Mutating a minibinder against a MarR family regulator

The target is a DNA-binding MarR family transcriptional regulator from Propionibacteriaceae.

Target sequence: MDDRSDAGELGDLVRRTSRALRRITVAAAEPYGLSPHQLRALRVIAEADRPRPSDVAERLHIQARSATDVIDQLVGSGLVERTPHPEDRRASLLHCTAAGRRALTAIEAERGAATAAYFAVLEPAERTTLTQLLQRLNAEGPECPTQPAAGTEAPRWRRT

Starting binder sequence: SVDELVELLKDADDKEEIIYLNQLANIAQAHDPDSDIYKRARDGIYDYGPYYVRYGSPNLDFSFLNQ

Modelled complex:
């Protein structure tokens, strides 16, 4: 088996694993009525220091109108609130509510437990090895919650 | 429908994911951006294809979301 055939198979397996992990996240968020997009927005707001809606749009790489829509959904659910910007009365700042922080904490705990169960088919030494291998592959950039370095690393398939 | 495509995306494989995301994009582009159906299709794309929106894909064209 040549190196290109092995790399293609590995890529397919990694994508399958990634989809399984996404299913775990969807399932963990479902009891709280949150979609993956809503969960990402909630996390951005909880981790930032009183962001503006434009900061959320930038962090999620979505249109301003789309950020307003997801923020309105989170406010309507009582997970986020708006307060006036102290220096610009036309602007608002966003805060994760106590209910929003509780939901986020509970979702991340359930996601973590389900992820651990998912990987439990591997022996502890195998999980350690897999972690080290994935860390080597990802060494050039940090994983979310921060956005990737802007404009410096376009994916290869986007360049063509 | 959008709701049906979202349910299908939950368990989609690589090929099905591309097909269903393209169908969401077609639905969104056929409707007014202020409409409920556009917004639900858009949010499905953000739910299941966020990296394609950010970085593009040879098999998916989400450029209408950048306008």
């Amino acid at each position: 088996m040549d190196d290109r055939s092995d790399a293609g198979e590995l890529g397919d397996l990694v994508r399958r694993t990634s989809r399984a992990l996404r299913r775990i996240t969807v399932a963990a968020a479902e009891p709280y009525g949150l979609s993956p997009h809503q969960l990402r927005a909630l996390r951005v707001i909880a981790e930032a220091d009183r962001p503006r809606p434009s900061d959320v749009a930038e962090r999620l790489h979505i249109q301003a109108r789309s950020a307003t829509d997801v923020i309105d959904q989170l406010v309507g659910s009582g997970l986020v609130e708006r307060t006036p910007h102290p220096e610009d009365r036309r602007a608002s700042l966003l805060h994760c509510t106590a209910a929003g922080r509780r939901a986020l904490t509970a979702i991340e705990a359930e996601r973590g437990a389900a992820t651990a169960a998912y990987f439990a088919v591997l022996e502890p030494a195998e999980r350690t090895t897999l972690t080290q291998l994935l860390q080597r592959l990802n060494a050039e950039g940090p994983e979310c919650p921060t956005q990737p370095a802007a404009g410096t690393e376009a994916p290869r398939w986007r360049r063509t | 429908s959008v709701d049906e495509l979202v349910e299908l995306l939950k368990d989609a494989d690589d090929k099905e994911e591309i097909i269903y995301l393209n169908q969401l994009a077609n639905i969104a582009q056929a409707h007014d951006p202020d409409s409920d159906i556009y917004k639900r299709a858009r949010d499905g794309i953000y739910d299941y294809g966020p990296y394609y929106v950010r970085y593009g894909s040879p098999n998916l064209d989400f450029s209408f979301l950048n306008q």

Every structure and every effect on binding here is computed rather than measured, resting on how a predictive model judges the interface.

Problem 1. Each round mutates the template, the best binder so far, which is initially the starting design. Rate L9R, K10R and D47A together for their effect on binding.

Solution. Very harmful, most likely: no reliable bound pose is predicted. In the template, binder Asp47 hydrogen-bonds to target Ser35 and the His37 backbone and rests against Pro36. On the binder's first helix, Leu9 grazes target Arg22, and Lys10 has a backbone hydrogen bond to target Arg23. Alanine cannot make aspartate's side-chain bonds, and the new arginines may be repelled by the target's own, but these effects cannot be separated.

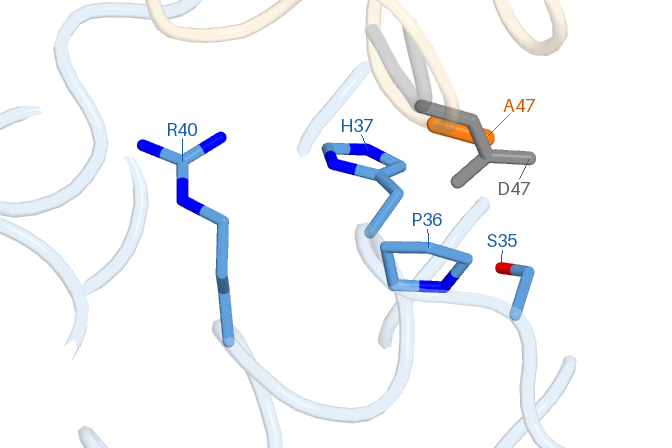
D47A beside target Ser35, Pro36, His37 and Arg40, with the old side chain gray, the new one orange and target residues blue. Dashes in these pictures mark polar contacts in a single prediction; the description keeps to bonds found in a majority of the models.

Problem 2. What's the likely effect of D14Y?

Solution. No real change is predicted, so the template stays. Binder Asp14, on the second helix, forms salt bridges with target Arg15 and Arg19 but lies near the like-charged target Asp12. Tyrosine lies against Arg15 instead. Packing and relief from repulsion may offset the lost bridges.

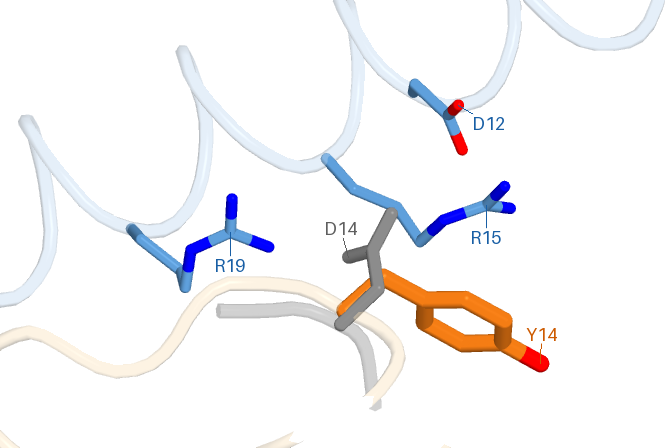
D14Y with target Asp12, Arg15 and Arg19.

Problem 3. Say whether R42H raises binding.

Solution. It doesn't; predicted binding falls sharply, and the binder can no longer be placed with confidence. Arg42, on the binder's third helix, presses against target Ser66 and Asp69 and forms a salt bridge with the latter. Histidine is shorter and mostly uncharged, so it probably cannot sustain that pairing.

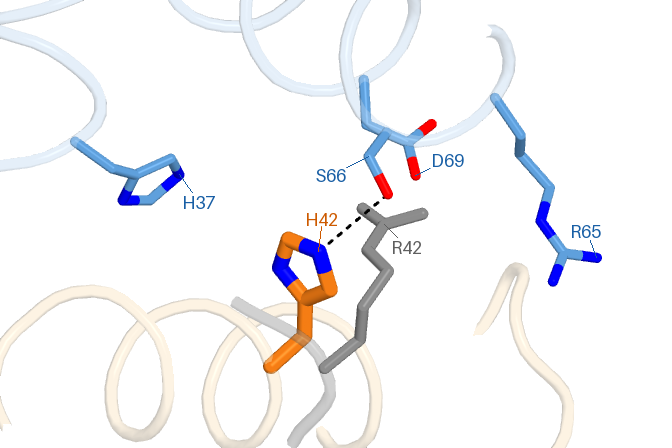
R42H with target His37, Arg65, Ser66 and Asp69.

Problem 4. If the D13H variant were made, would it lose grip on the target?

Solution. Yes, its grip is expected to loosen greatly, and no convincing pose emerges. Binder Asp13 sits in a loop and only brushes target Arg19, so its contacts do not explain the loss. It may support the loop's shape or complement the nearby positive charge.

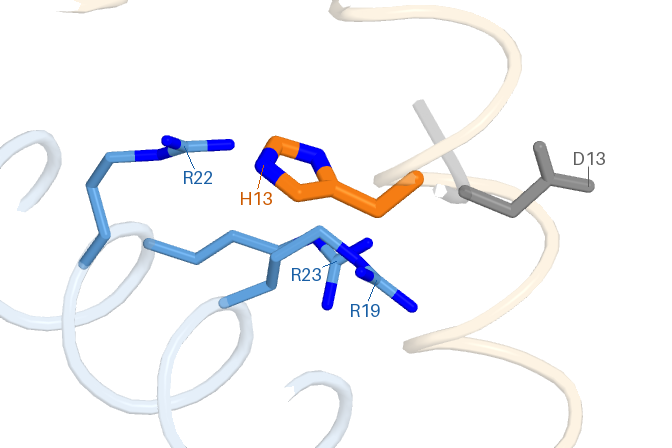
D13H laid onto the template's pose, with target Arg19, Arg22 and Arg23.

Problem 5. Could you assess whether P50Y makes this a better or a worse binder?

Solution. A far better binder, by prediction, and it becomes the template. Pro50, on the binder's third helix, scarcely reaches target Arg40. Tyrosine packs against that arginine and hydrogen-bonds to the backbone of target Leu60, and removing proline may also steady the helix. Elsewhere, binder Asn66 replaces Leu65 in bonding to target Gln63. The gain comes despite losing the links from binder Asp11 to target Arg23 and from binder Tyr46's hydroxyl to target Ser66.

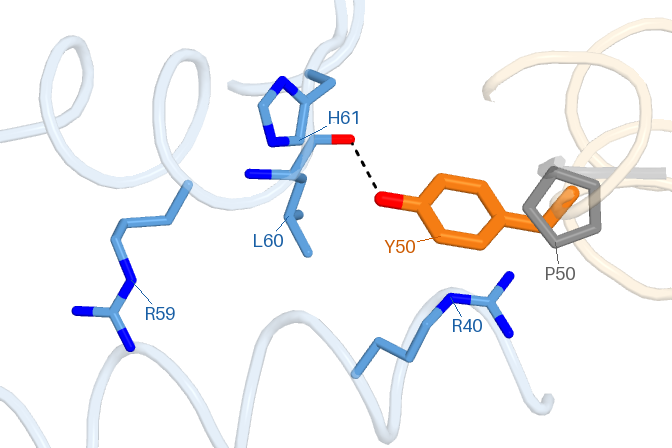
P50Y with target Arg40, Arg59, Leu60 and His61.

Problem 6. Consider R54A for the binder. Is it worth it?

Solution. Probably not; binding is predicted to fall. Binder Arg54, on the third helix, lies against target His61 and hydrogen-bonds to it. Alanine keeps no lasting contact, which suggests that this position needs reach.

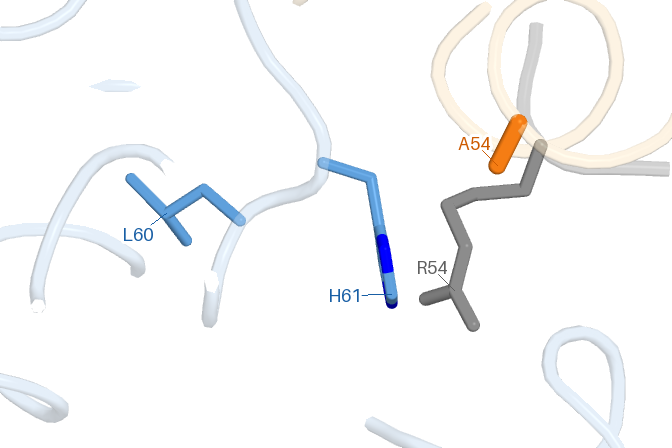
R54A with target Leu60 and His61.

Problem 7. Rate D34Q for its effect on binding.

Solution. Neutral, according to the prediction, and it is not kept. Asp34, in a binder loop, forms a salt bridge with target Arg65, which uncharged glutamine merely grazes. This bridge appears to contribute little.

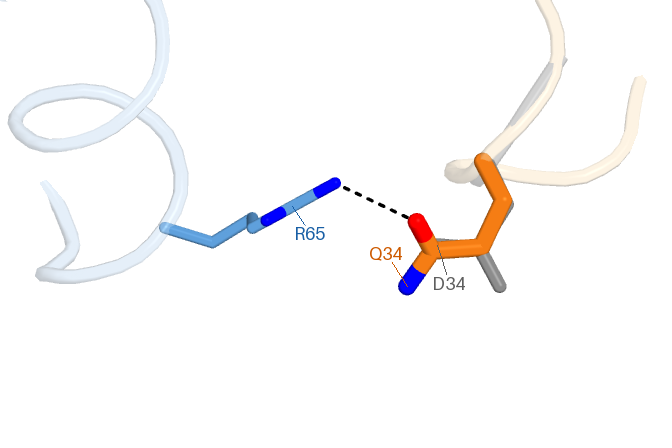
D34Q with target Arg65.

Problem 8. What's the likely effect of H31N?

Solution. Likely no real change in computed binding, so the template stands. The pose shifts, but neither histidine nor asparagine at this binder loop position holds a contact with the target.

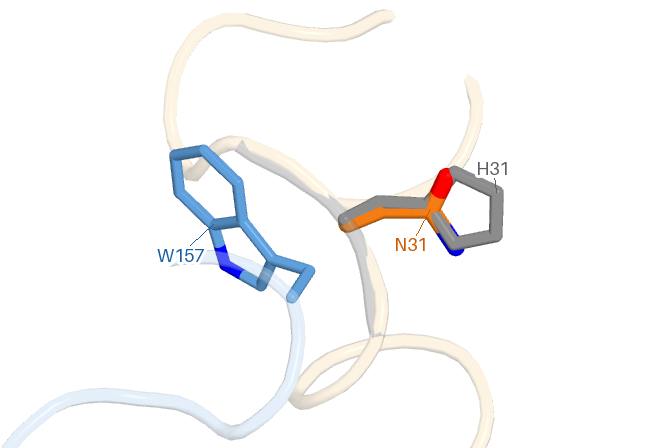
H31N with target Trp157, the old binder laid onto the new pose.

Problem 9. Say whether D47S raises binding.

Solution. It does in the prediction, and Ser47 joins Tyr50 in the template. This third-helix serine gives up aspartate's hydrogen bond to target Ser35, keeps the contacts with target Pro36 and the His37 backbone, and adds a backbone hydrogen bond to target Arg40. Binder Asp43 switches from target Gln73 to Ser35, binder Lys10 settles against target Val26, and binder Asp11 regains target Arg23. A smaller, neutral side chain may let the surfaces fit more comfortably.

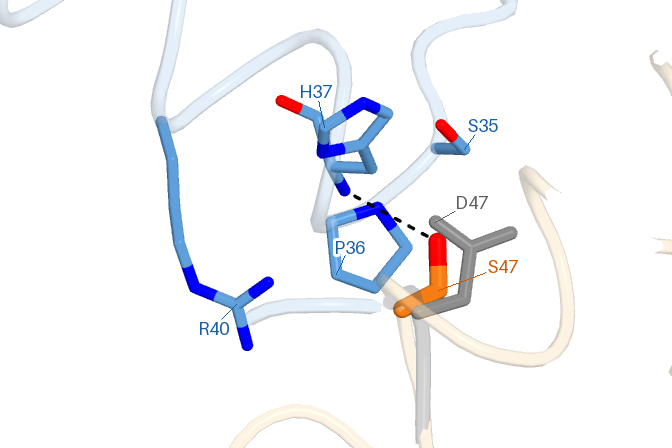
D47S with target Ser35, Pro36, His37 and Arg40.

Problem 10. If a variant with D43V, Y46F and G56Q were made, would it lose grip on the target?

Solution. Yes, its modelled grip loosens greatly. Binder Val43 still touches target His37 but cannot hydrogen-bond to Ser35. Binder Phe46 keeps tyrosine's packing against target His37, Ile62 and Ser66 but lacks the hydroxyl that bonds to Ser66 in the current template. Binder position 56 has no stable contact either way, though replacing glycine could strain its loop. No single mutation can be blamed.

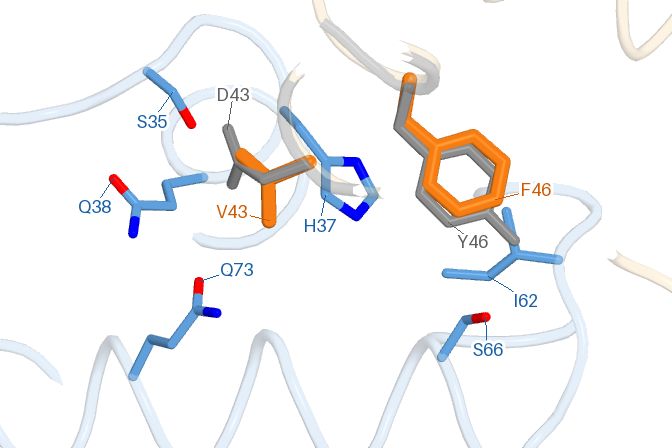
Y46F and D43V with target Ser35, His37, Ile62, Ser66 and Gln73.

Problem 11. Could you assess whether H31N makes a better or a worse binder now that the template has Ser47?

Solution. Neither; predicted binding stays comparable, and His31 remains. As in round 8, neither side chain engages the target from this binder loop.

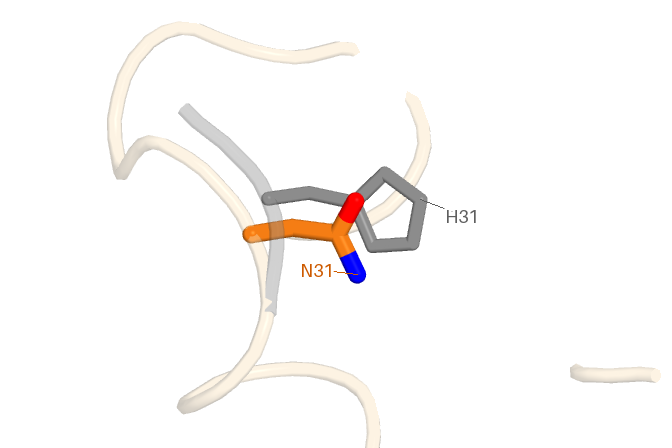
H31N, with no target residue close enough to draw.

Problem 12. Consider K10F for the binder. Is it worth it?

Solution. Not for binding; no change is expected, and the template keeps Lys10. The lysine already leans on target Val26. Phenylalanine touches both Val26 and target Arg23, but the extra packing seems to bring no net benefit.

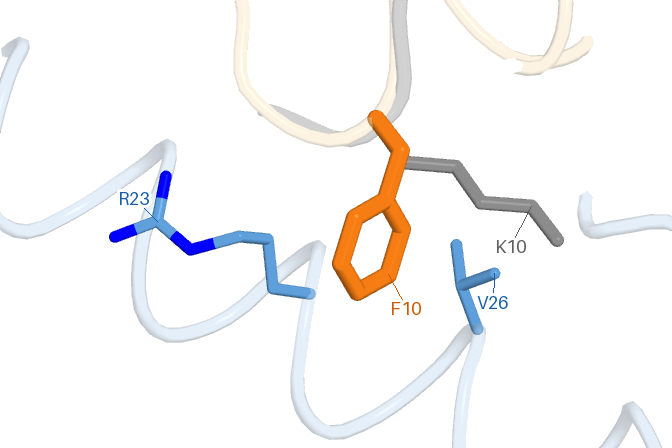
K10F with target Arg23 and Val26.

Problem 13. Rate S47D, Y51D and R54P together for their effect on binding.

Solution. Very harmful, the prediction says. Binder Asp47 recovers target Ser35 while binder Asp43 loses it. Binder Asp51 forms a salt bridge with target Arg40, where tyrosine had no regular partner. The pose shifts, and binder Pro54 meets target Arg15, whereas arginine lay against target His61. Proline may distort the third helix, and rounds 6 and 9 cast suspicion on both R54P and S47D. A new salt bridge does not guarantee a gain.

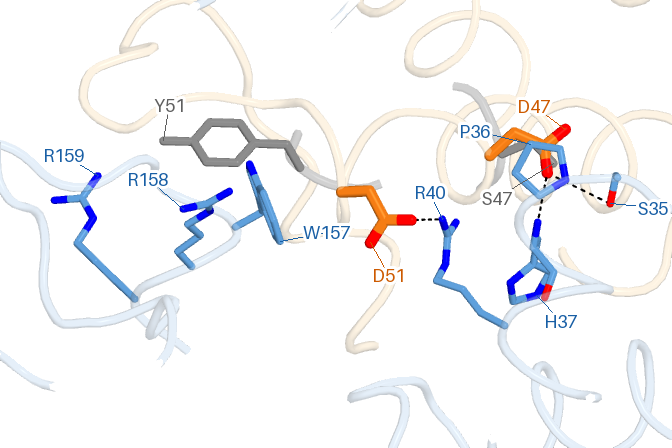
S47D and Y51D with target Ser35, Pro36, His37, Arg40 and Trp157 to Arg159.

Problem 14. What's the likely effect of N26D?

Solution. Likely no real change in modelled binding, and it is not carried forward. Position 26, on the binder's second helix, has no persistent target contact with either residue, so the added charge finds no partner there.

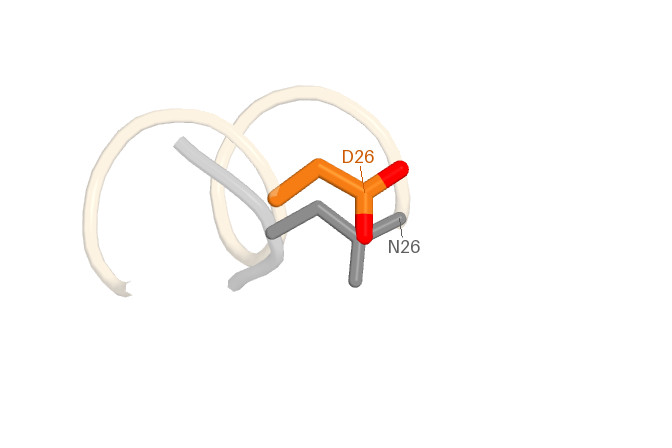
N26D, with no target residue near enough to show.

Problem 15. Say whether A12D, S47V and N66Y together raise binding.

Solution. They don't; predicted binding drops steeply, leaving no trustworthy pose. In the template's loops, Ala12 makes a backbone hydrogen bond to target Arg19 and Asn66 rests on target Gln63. Valine at binder position 47 is branched and lacks the hydroxyl that bonds to the target's His37 backbone. That is a plausible cause, but either loop mutation could contribute.

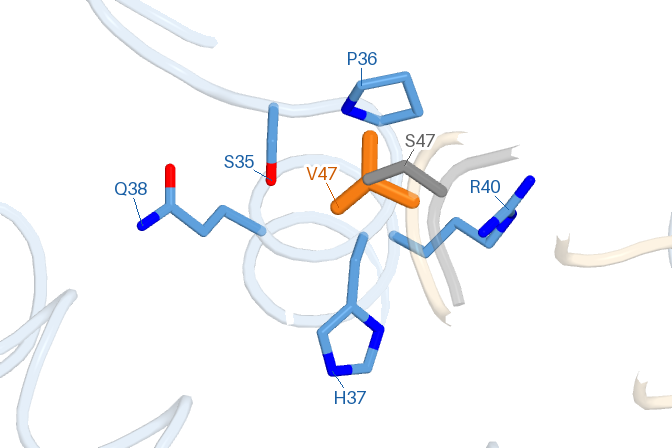
S47V laid onto the template's pose, with target Ser35, Pro36, His37, Gln38 and Arg40.

Problem 16. If a variant with D11N, D14S and P33K were made, would it lose grip on the target?

Solution. No, its grip is predicted to tighten, and all three mutations enter the template. Binder Asn11 gives up the salt bridge to target Arg23. Binder Ser14 gives up those to target Arg15 and Arg19 but escapes repulsion from target Asp12. Lys33, in a binder loop, just grazes target Arg65, where proline had no steady partner, and binder Tyr46 loses its hydrogen bond to target Ser66. These contacts do not readily explain the gain, and no one mutation can take the credit.

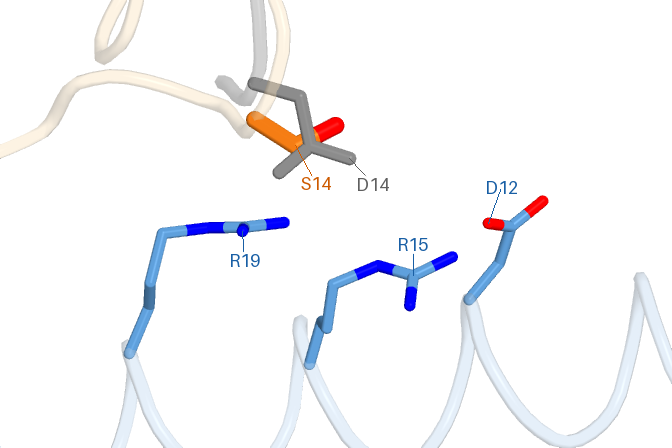
D14S with target Asp12, Arg15 and Arg19.

Problem 17. Could you assess whether Y46E, Y50R and Y51S together make a better or a worse binder?

Solution. A far worse binder, as computed. Binder Glu46 keeps its contacts with target His37 and Arg40 but loses the ring's packing against target Ile62 and Ser66. Binder Arg50 preserves tyrosine's contacts yet puts a positive charge beside target Arg40. Binder position 51 has no lasting contact before or after. Lost packing and charge repulsion are both plausible causes, though neither is isolated.

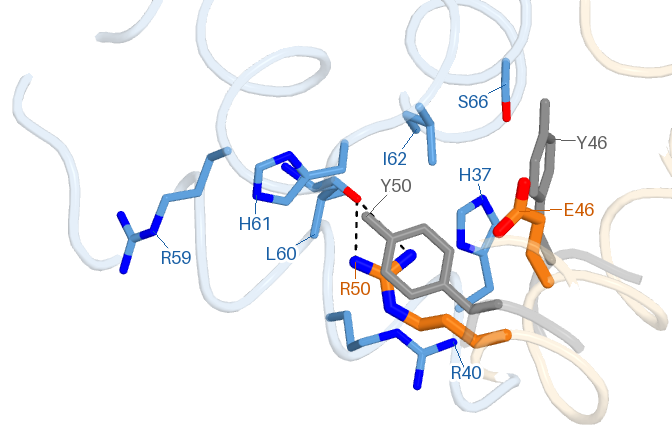
Y50R and Y46E with target His37, Arg40, Leu60, Ile62 and Ser66.

Problem 18. Consider S47D alone for the binder. Is it worth it?

Solution. Probably not; binding is predicted to fall, so Ser47 stays. Aspartate restores the hydrogen bond to target Ser35, but binder Lys10 and Tyr48 both come off target Val26, and binder Asp43 comes off target His37. This mirrors round 9 and suggests that aspartate's extra bond costs packing elsewhere.

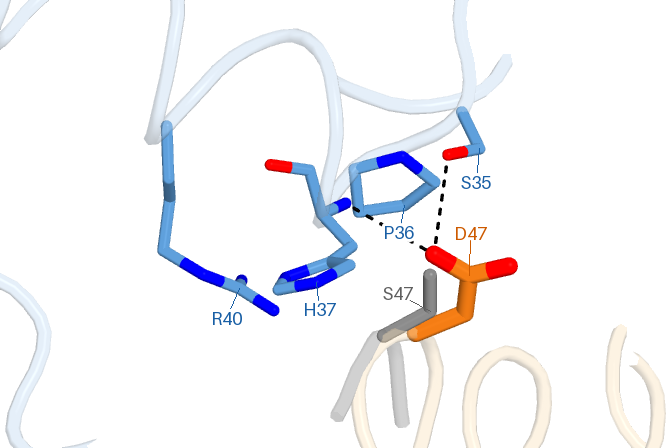
S47D with target Ser35, Pro36, His37 and Arg40.

Problem 19. Rate Y50F for its effect on binding.

Solution. Harmful, most likely; predicted binding falls, and the template keeps Tyr50. Phenylalanine still lies against target Arg40 but cannot hydrogen-bond to the backbone of target Leu60. Only the hydroxyl is removed, so that bond probably supplies part of tyrosine's advantage.

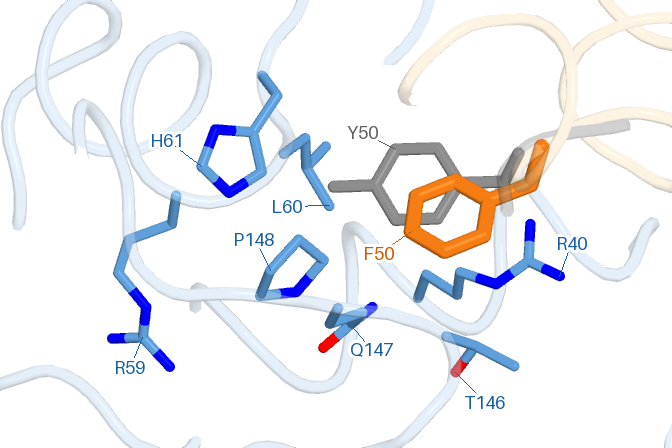
Y50F with target Arg40, Arg59, Leu60, His61 and Thr146 to Pro148.

The best design overall is the template from round 16, carrying D11N, D14S, P33K, D47S and P50Y. It is predicted to bind far better than the starting design, and its interface is modelled with confidence.

Final binder sequence: SVDELVELLKNADSKEEIIYLNQLANIAQAHDKDSDIYKRARDGIYSYGYYYVRYGSPNLDFSFLNQ

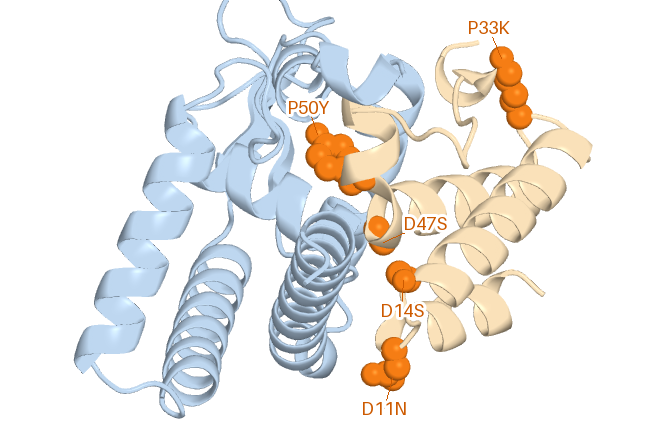
The whole final complex, with the target pale blue, the binder pale orange and the side chains that differ from the start as orange spheres.

Against this target, the predictions favor an interface carried by the binder's third helix. Position 42 does best with arginine, whose length and charge suit target Asp69. Position 47 favors serine, which is small and neutral yet still bonds to the target's His37 backbone. Position 50 favors tyrosine, with its ring against target Arg40 and its hydroxyl at the target's Leu60 backbone. Position 54 favors a long hydrogen-bonding side chain, arginine, that reaches target His61. Binder Tyr46, packed against target His37, Ile62 and Ser66, also looks worth keeping, as does binder Asp43, although both are changed only alongside other mutations.

The predictions disfavor histidine at binder position 42, aspartate at 47, proline or phenylalanine at 50 and alanine at 54. They also penalize histidine in place of binder Asp13, despite how little that residue touches the target. Valine at 47, arginine at 50 and proline at 54 are suspect, on the weaker evidence of combined mutations. Binder positions 26 and 31 tolerate the changes tried, and the salt bridges from binder positions 11, 14 and 34 appear dispensable. Although the site is rich in arginine, the predictions favor close fit and well-placed hydrogen bonds along the third helix over pairing every target arginine with an acid.